Refining an antibody Fv against a bacterial ferredoxin-type protein

The starting design was an antibody Fv that sat against the strands and adjoining loops of a 2Fe-2S ferredoxin-type domain-containing protein from Bacilli.

Target: MKNDKVAIRFQPQRTEIAIERGSTILDAALLGKVTLSHKCGGHGSCGTCKVIVDSKTTLEPPNLLEHRHLAEAQLGMGYRLACQCQLTGPATVQVPEDPLRRVVRELLAAMRETDKANMTD

Starting design: VH: QVQLVQSGAEVKKPGASVKVSCKASGYTFTNYNMHWVRQAPGQGLEWMGYIDPENGDTKYHQNFKDRVTMTRDTSISTAYMELSRLRSDDTAVYYCARGSMERSPFSSFGYWGQGTTVTVSS VL: DIVMSQSPSSLSASVGDRVTITCKSSQSLYDSKGGINRLAWYQQKPGKSPKLLIYWADILESGVPDRFSGSGSGTDFTLTISSLQPEDFATYYCQQSRNGVTFGQGTKLEIK

Folding the sequences together gives this model.
Amino acid sequence: MKNDKVAIRFQPQRTEIAIERGSTILDAALLGKVTLSHKCGGHGSCGTCKVIVDSKTTLEPPNLLEHRHLAEAQLGMGYRLACQCQLTGPATVQVPEDPLRRVVRELLAAMRETDKANMTD
Amino acid sequence: QVQLVQSGAEVKKPGASVKVSCKASGYTFTNYNMHWVRQAPGQGLEWMGYIDPENGDTKYHQNFKDRVTMTRDTSISTAYMELSRLRSDDTAVYYCARGSMERSPFSSFGYWGQGTTVTVSS
Amino acid sequence: DIVMSQSPSSLSASVGDRVTITCKSSQSLYDSKGGINRLAWYQQKPGKSPKLLIYWADILESGVPDRFSGSGSGTDFTLTISSLQPEDFATYYCQQSRNGVTFGQGTKLEIK
Repeated sequence: MKNDKVAIRFQPQRTEIAIERGSTILDAALLGKVTLSHKCGGHGSCGTCKVIVDSKTTLEPPNLLEHRHLAEAQLGMGYRLACQCQLTGPATVQVPEDPLRRVVRELLAAMRETDKANMTD
Repeated sequence: QVQLVQSGAEVKKPGASVKVSCKASGYTFTNYNMHWVRQAPGQGLEWMGYIDPENGDTKYHQNFKDRVTMTRDTSISTAYMELSRLRSDDTAVYYCARGSMERSPFSSFGYWGQGTTVTVSS
Repeated sequence: DIVMSQSPSSLSASVGDRVTITCKSSQSLYDSKGGINRLAWYQQKPGKSPKLLIYWADILESGVPDRFSGSGSGTDFTLTISSLQPEDFATYYCQQSRNGVTFGQGTKLEIK
């Protein structure tokens, strides 16, 4: 069979993987050793394998499990569940920042704004 | 945060050898090929070869294969490029660059070292 | 080696101009194993390392302004800057990774 693999690139890691057509984004992340949460083992029941898919990537529309775990606003931004997205062509995928790390970063930023406000007093 | 930090500038005489280091951080060093690219003053980019840091396998461009040796030390996440029998036309900036595909021989380069100037003069 | 030819070798332009740079390869850069064209574009400023702008011929790298775009397939490729900014004056290189690695000779973009 010709063209039985597709290329996928993960950001921000800038990791490219060639994987068999029909493999999921999660399959590719595991093959490429890209850290991505998948607490349910890829069955779609936990919703932890969230990724943001680039607008030039062609995928099937979100399925029922994806609608269950992703808000309409998130789907509109390109969020998908990596375990539910089967690759049919080249793809670029963003791995979101760890929520705990994001919360810490936002807290530190809020502390700097409080310090700035106090200086004007 | 992926970072490639190279050793400092070198001045060499013709016939000598130079060994440039490239210390990687912010990613698993053994997962990606490390490439070396040089740029002579006022000239374009010239690919020299790569090393697979997991097993030490190398591929060199034909123009360098009898003078270049690429090695690595996985314990300190560092790649090395040694060029022997230096000539004045080896004067260039030497870059390390990380490939994008795990253990794939060729890719685009998203991360580059800062460059190491090597000057060969009599 | 796959030969990469860029055109033009140098170009003068003003802020706000639309500029195009072309790159032609001696062999097709299409890779059926991934369904992609293995062509990248880099920007380099004096004394600095190259910066990846575009990969797979037309995908913008993260953090690169959307005034940059790539197009083409097979052997003919184009980098476009839609509205030139002062920080865009630099040398631009195309690079193939279909078989080995080869860079184009570069295109120097200068202020008019």

Binder residues are marked HC (heavy chain) or LC (light chain), with sequential numbering along each. LC W56 lay across target A7, I8, R9, E16, P90 and A91, and LC I36 also covered A7 and P90. Salt bridges joined LC E61 to target R9 and R14, and LC R38 to target E16. The HC hydrogen-bonded along target P12 to T15. All structures and outcomes here were computed, and none was confirmed by experiment. Each variant was built on and compared with the best design so far, called the reference.

HC E102H, in CDR-H3, gave a predicted gain and became the reference. The glutamate had only grazed target E16, I17, L31 and K33, and the histidine grazed the first three. With no new bond to explain the gain, removing a negative charge near target E16 may have helped.

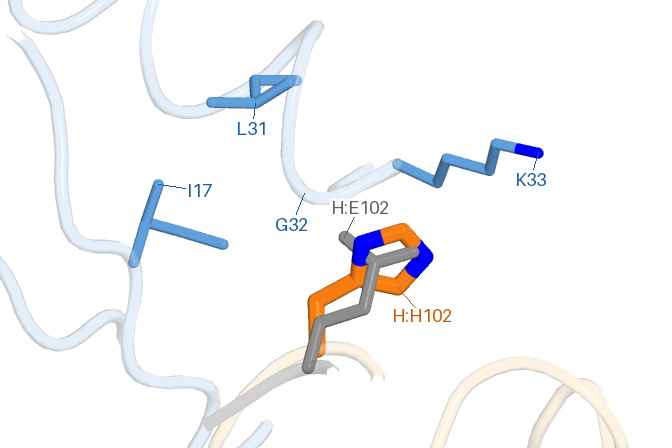
HC E102H, with the old side chain gray, the new one orange, and target I17, L31, G32 and K33 blue. Here and below, any dashes link polar atoms that lie close in one sampled model; only those that persist from model to model count as bonds in the text.

HC M101F/LC K33S/LC E61Q caused a large predicted loss. In the reference, the methionine rested against target E16, the lysine skimmed target K5 and A18, and the glutamate paired with target R9 and R14. The variant could not be placed reliably, and the three effects could not be separated.

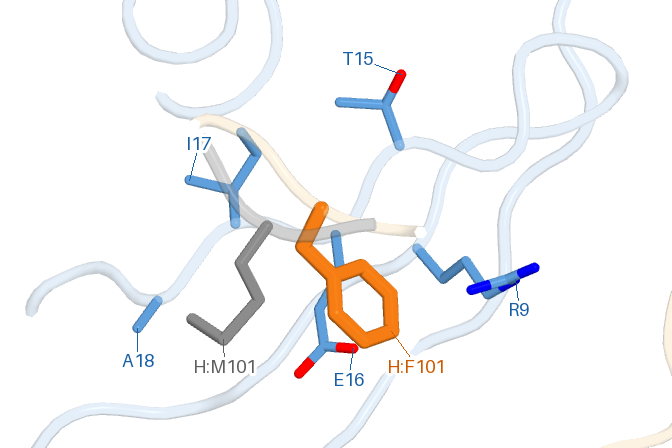
HC M101F overlaid on the reference pose, near target R9 and T15 to A18.

A large predicted loss followed HC M101K alone. A charged side chain replaced the nonpolar one lying on target E16, and no dependable pose emerged. Lysine might seem suited to a glutamate, but this arrangement of the loop perhaps relied on methionine's packing.

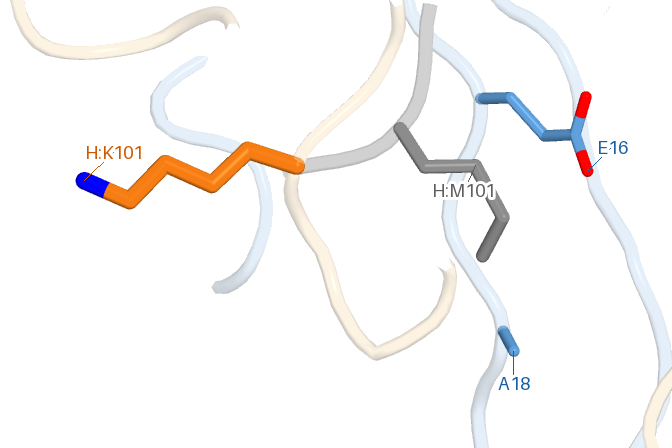
HC M101K beside target E16 and A18.

LC S62Y, in CDR-L2, left the prediction essentially unchanged. Serine had brushed target Q11 and R14, whereas tyrosine lay against Q11, P12 and Q94, and LC Y55 added a hydrogen bond to target Q11. The extra contact brought no evident benefit, and the replacement was not kept.

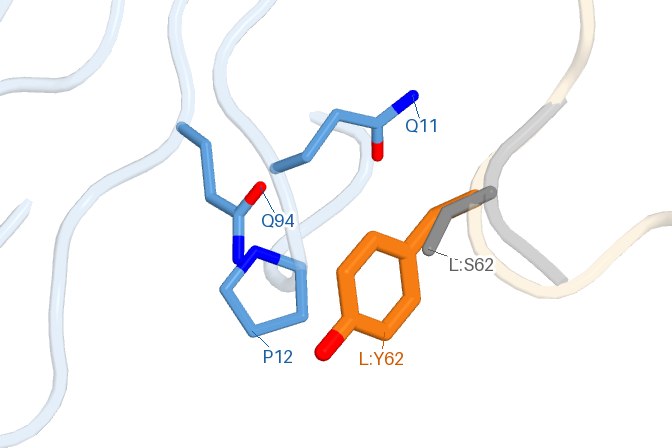
LC S62Y with target Q11, P12 and Q94.

HC R98K/HC S100R, both in CDR-H3, produced a large predicted loss. HC R98 had hydrogen-bonded to the backbone of target R14, and HC S100 to target R9 and the backbone of E16. The new pose was uncertain. The shorter lysine may have missed its bond, or the added arginine may have been repelled by the target's arginines.

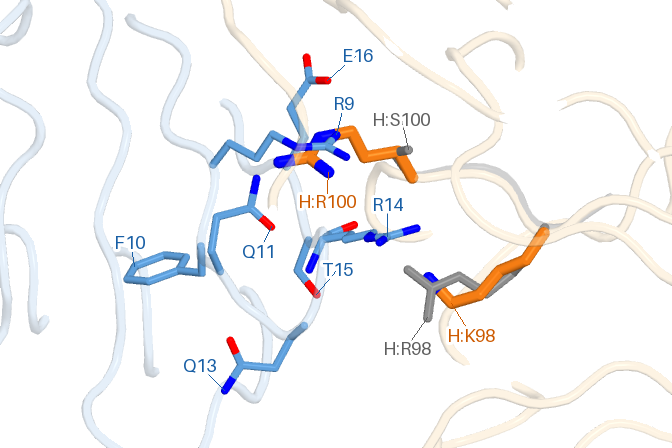
HC R98K/HC S100R overlaid on the reference pose, with target residues including R9, R14 and E16.

For HC M101F/LC E61Q, the predicted loss was large. No reliable pose was found even with LC K33 intact. Glutamine cannot keep the salt bridges to target R9 and R14, and a rigid ring might fit poorly against target E16, so either replacement could have been responsible.

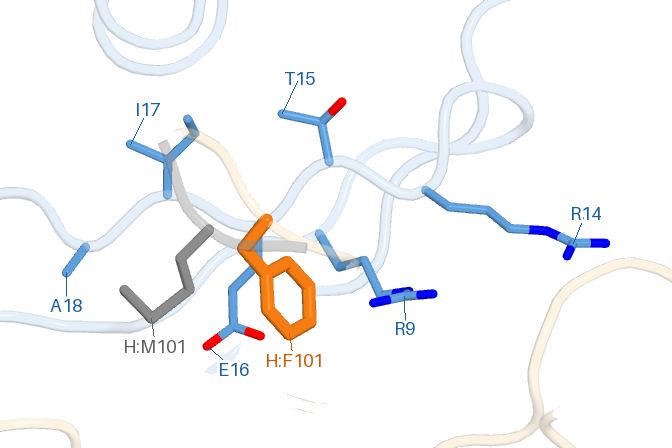
HC M101F superimposed on the reference pose, beside target R9 and R14 to A18.

LC K33Q, in CDR-L1, led to a predicted loss. The lysine had made only glancing contact with target K5 and A18, yet the neutral amide left the placement uncertain. Those contacts did not explain the result.

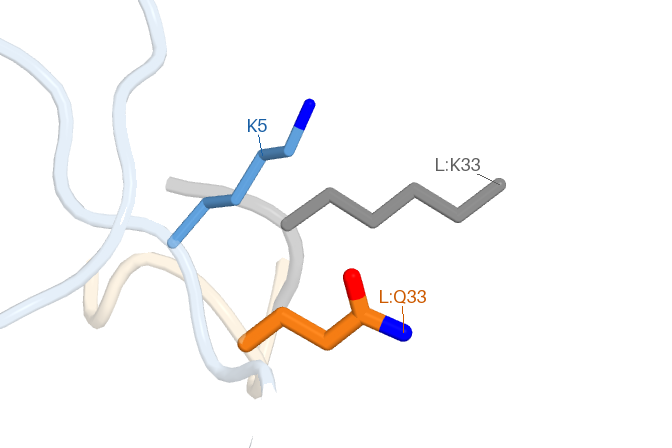
LC K33Q overlaid on the reference pose, near target K5.

HC M101H/HC G110W/LC S62R brought a large predicted loss. No trustworthy pose remained. Besides altering the packing on target E16, the variant put a bulky ring on a glycine whose backbone had bonded to target R14, and a positive charge where serine had brushed that same arginine. Any of these could have hurt.

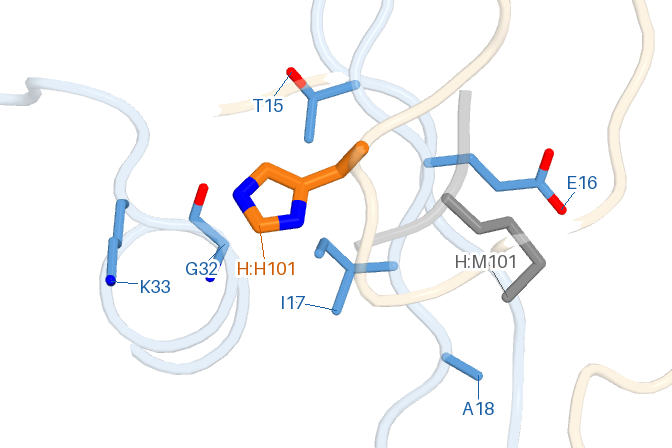
HC M101H with target T15 to A18, G32 and K33.

With HC H102R, the prediction held about level, and histidine was retained. Light contact with target E16, I17 and L31 gave way to a positive charge near target K33. Since histidine had outdone glutamate and arginine roughly matched it, shedding the acid may have mattered more than gaining a particular side chain.

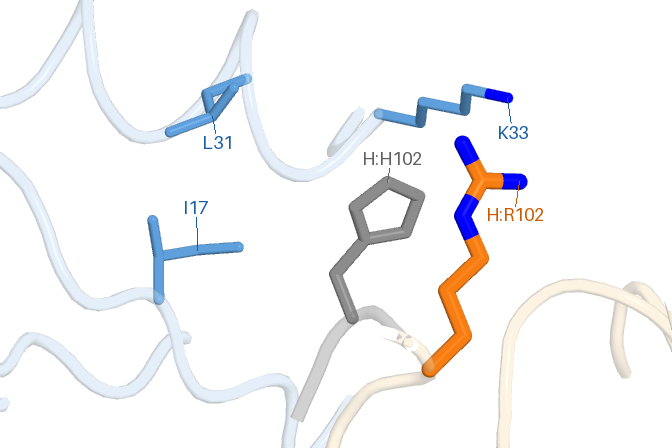
HC H102R near target I17, L31 and K33.

A large predicted loss came with HC M101Y/LC E61Q. The complex could not be modelled with confidence. As with phenylalanine, an aromatic ring replaced the methionine on target E16 while the charge facing target R9 and R14 was removed, leaving the cause unresolved.

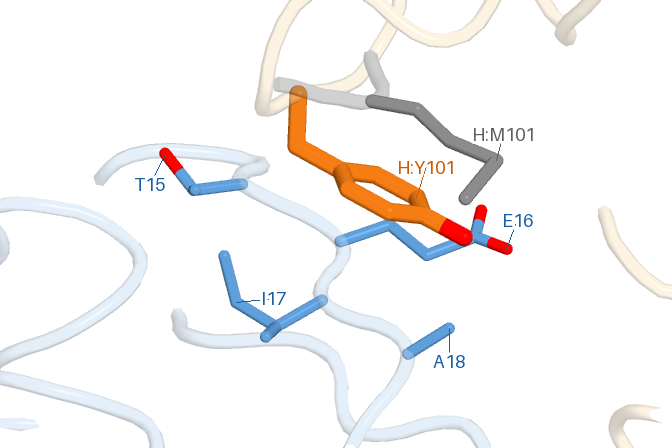
HC M101Y overlaid on the reference pose, along target T15 to A18.

HC M101F/HC H102D/LC E61Q resulted in a large predicted loss. Aspartate returned an acid to the vicinity of target E16, but the pose was unreliable, as it had been with the other two replacements alone, so its own effect was unknown.

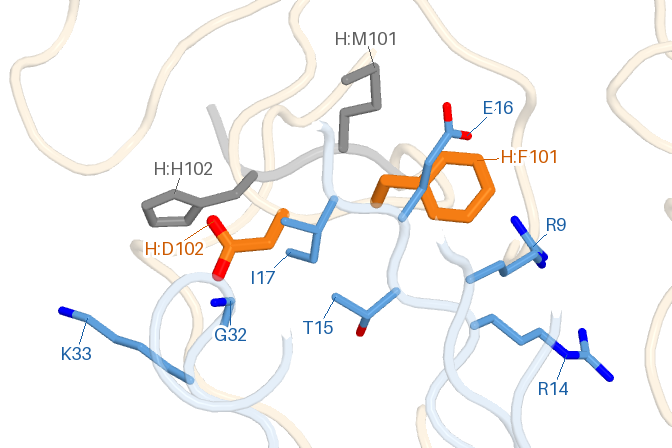
HC M101F/HC H102D superimposed on the reference pose, with target residues including R14, E16 and K33.

LC I59T, in CDR-L2, made no appreciable predicted difference and was set aside. Isoleucine had leaned on target K56, while the smaller threonine just reached target T92. That nonpolar contact apparently contributed little.

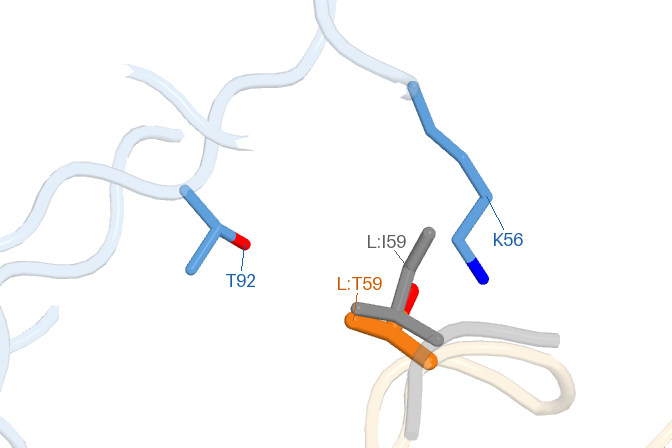
LC I59T with target K56 and T92.

HC S108R/LC D58H showed a large predicted loss. The serine had sat at the edge of target R9, and the aspartate's backbone had bonded to target K56. With no dependable pose, one possible explanation was that adding a base and removing an acid suited these positive target residues poorly.

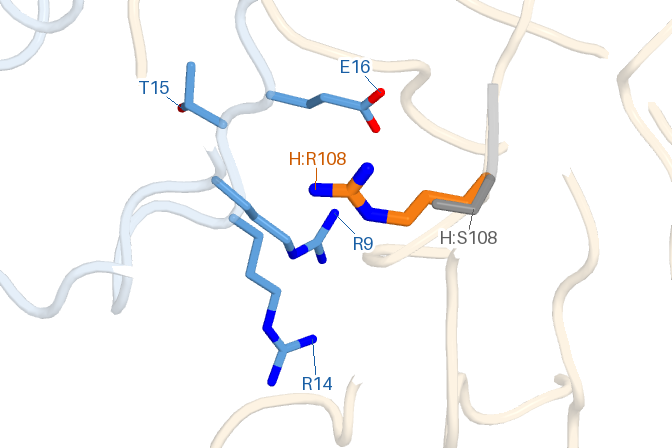
HC S108R overlaid on the reference pose, near target R9, R14, T15 and E16.

HC S100D/LC Y55D delivered a predicted gain and joined HC E102H in the reference. The serine had bonded to target R9 and E16, while the framework tyrosine had lain on target R9 and bonded to T92. Each aspartate now formed salt bridges with both target R9 and R14, which plausibly outweighed bringing HC D100 close to the like charge of target E16. Neither replacement was tested alone.

Neighbouring contacts shifted too. HC M101 gained backbone-to-backbone hydrogen bonds with target R14 and E16, HC Y32 switched from target T15 to the backbone of Q13, and HC R98 and HC G110 lost their bonds to target R14.

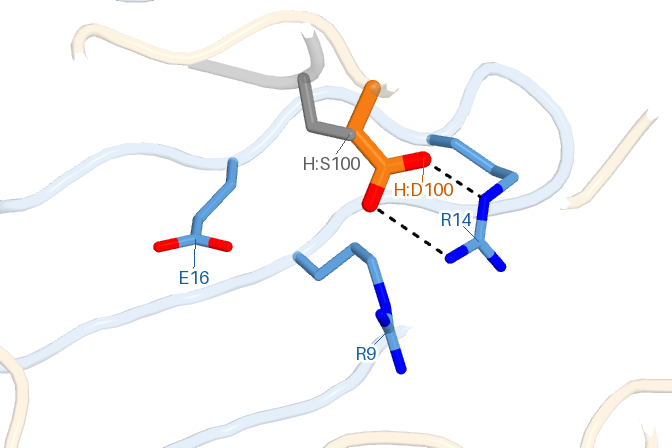
HC S100D with target R9, R14 and E16.

HC M101K/HC R103P/LC I59R yielded a predicted gain and was carried forward. The lysine kept methionine's backbone bonds and its contact with target T15. Proline lightly met target E16, where arginine had made no steady contact. LC R59 still lay against target K56, and traded packing on target T92 for hydrogen bonds to T57 and the backbone of P90. Those bonds may have helped, though no replacement was isolated. HC M101K, costly earlier, was perhaps tolerated because the position now engaged through its backbone, or because its companions compensated.

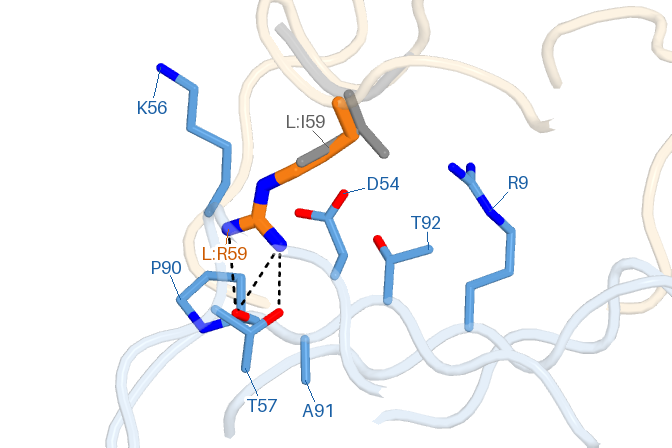
LC I59R with target residues including K56, T57, P90 and T92.

That variant was the best overall, with a large predicted gain over the start and a confidently modelled interface. It carried HC S100D/HC M101K/HC E102H/HC R103P/LC Y55D/LC I59R.

Final design: VH: QVQLVQSGAEVKKPGASVKVSCKASGYTFTNYNMHWVRQAPGQGLEWMGYIDPENGDTKYHQNFKDRVTMTRDTSISTAYMELSRLRSDDTAVYYCARGDKHPSPFSSFGYWGQGTTVTVSS VL: DIVMSQSPSSLSASVGDRVTITCKSSQSLYDSKGGINRLAWYQQKPGKSPKLLIDWADRLESGVPDRFSGSGSGTDFTLTISSLQPEDFATYYCQQSRNGVTFGQGTKLEIK

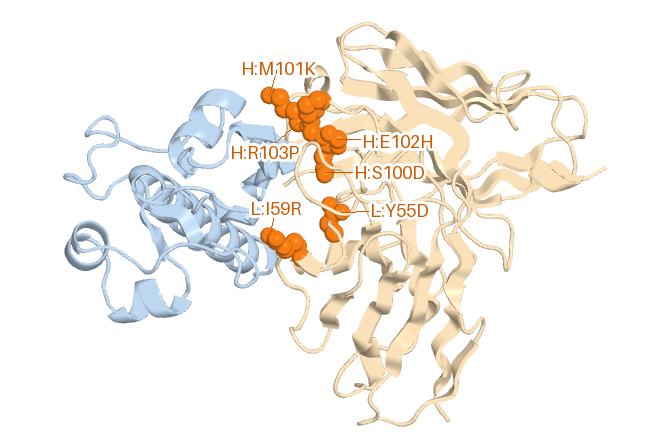
The final complex, with the target pale blue, the binder pale orange, and side chains that differ from the start as orange spheres.

Against this target, the predictions favored acidic side chains at HC 100, LC 55 and LC 61, clustered around target R9 and R14. They also favored backbone pairing from HC 101 to target R14 and E16, and a nonacidic residue at HC 102. The best design had a long hydrogen-bond donor at LC 59, reaching target T57 and P90. The aromatic LC W56, nonpolar LC I36 and basic LC R38 held their main contacts in both the starting and final designs, though they were never varied.

The predictions disfavored glutamine at LC 33, along with combinations that removed the charge of LC E61 or put arginine at HC 100, HC 108 or LC 62, near the target's arginines. Replacing HC M101 accompanied large predicted losses whenever its backbone pairing was not yet in place, so the choice there appeared to depend on the surrounding residues.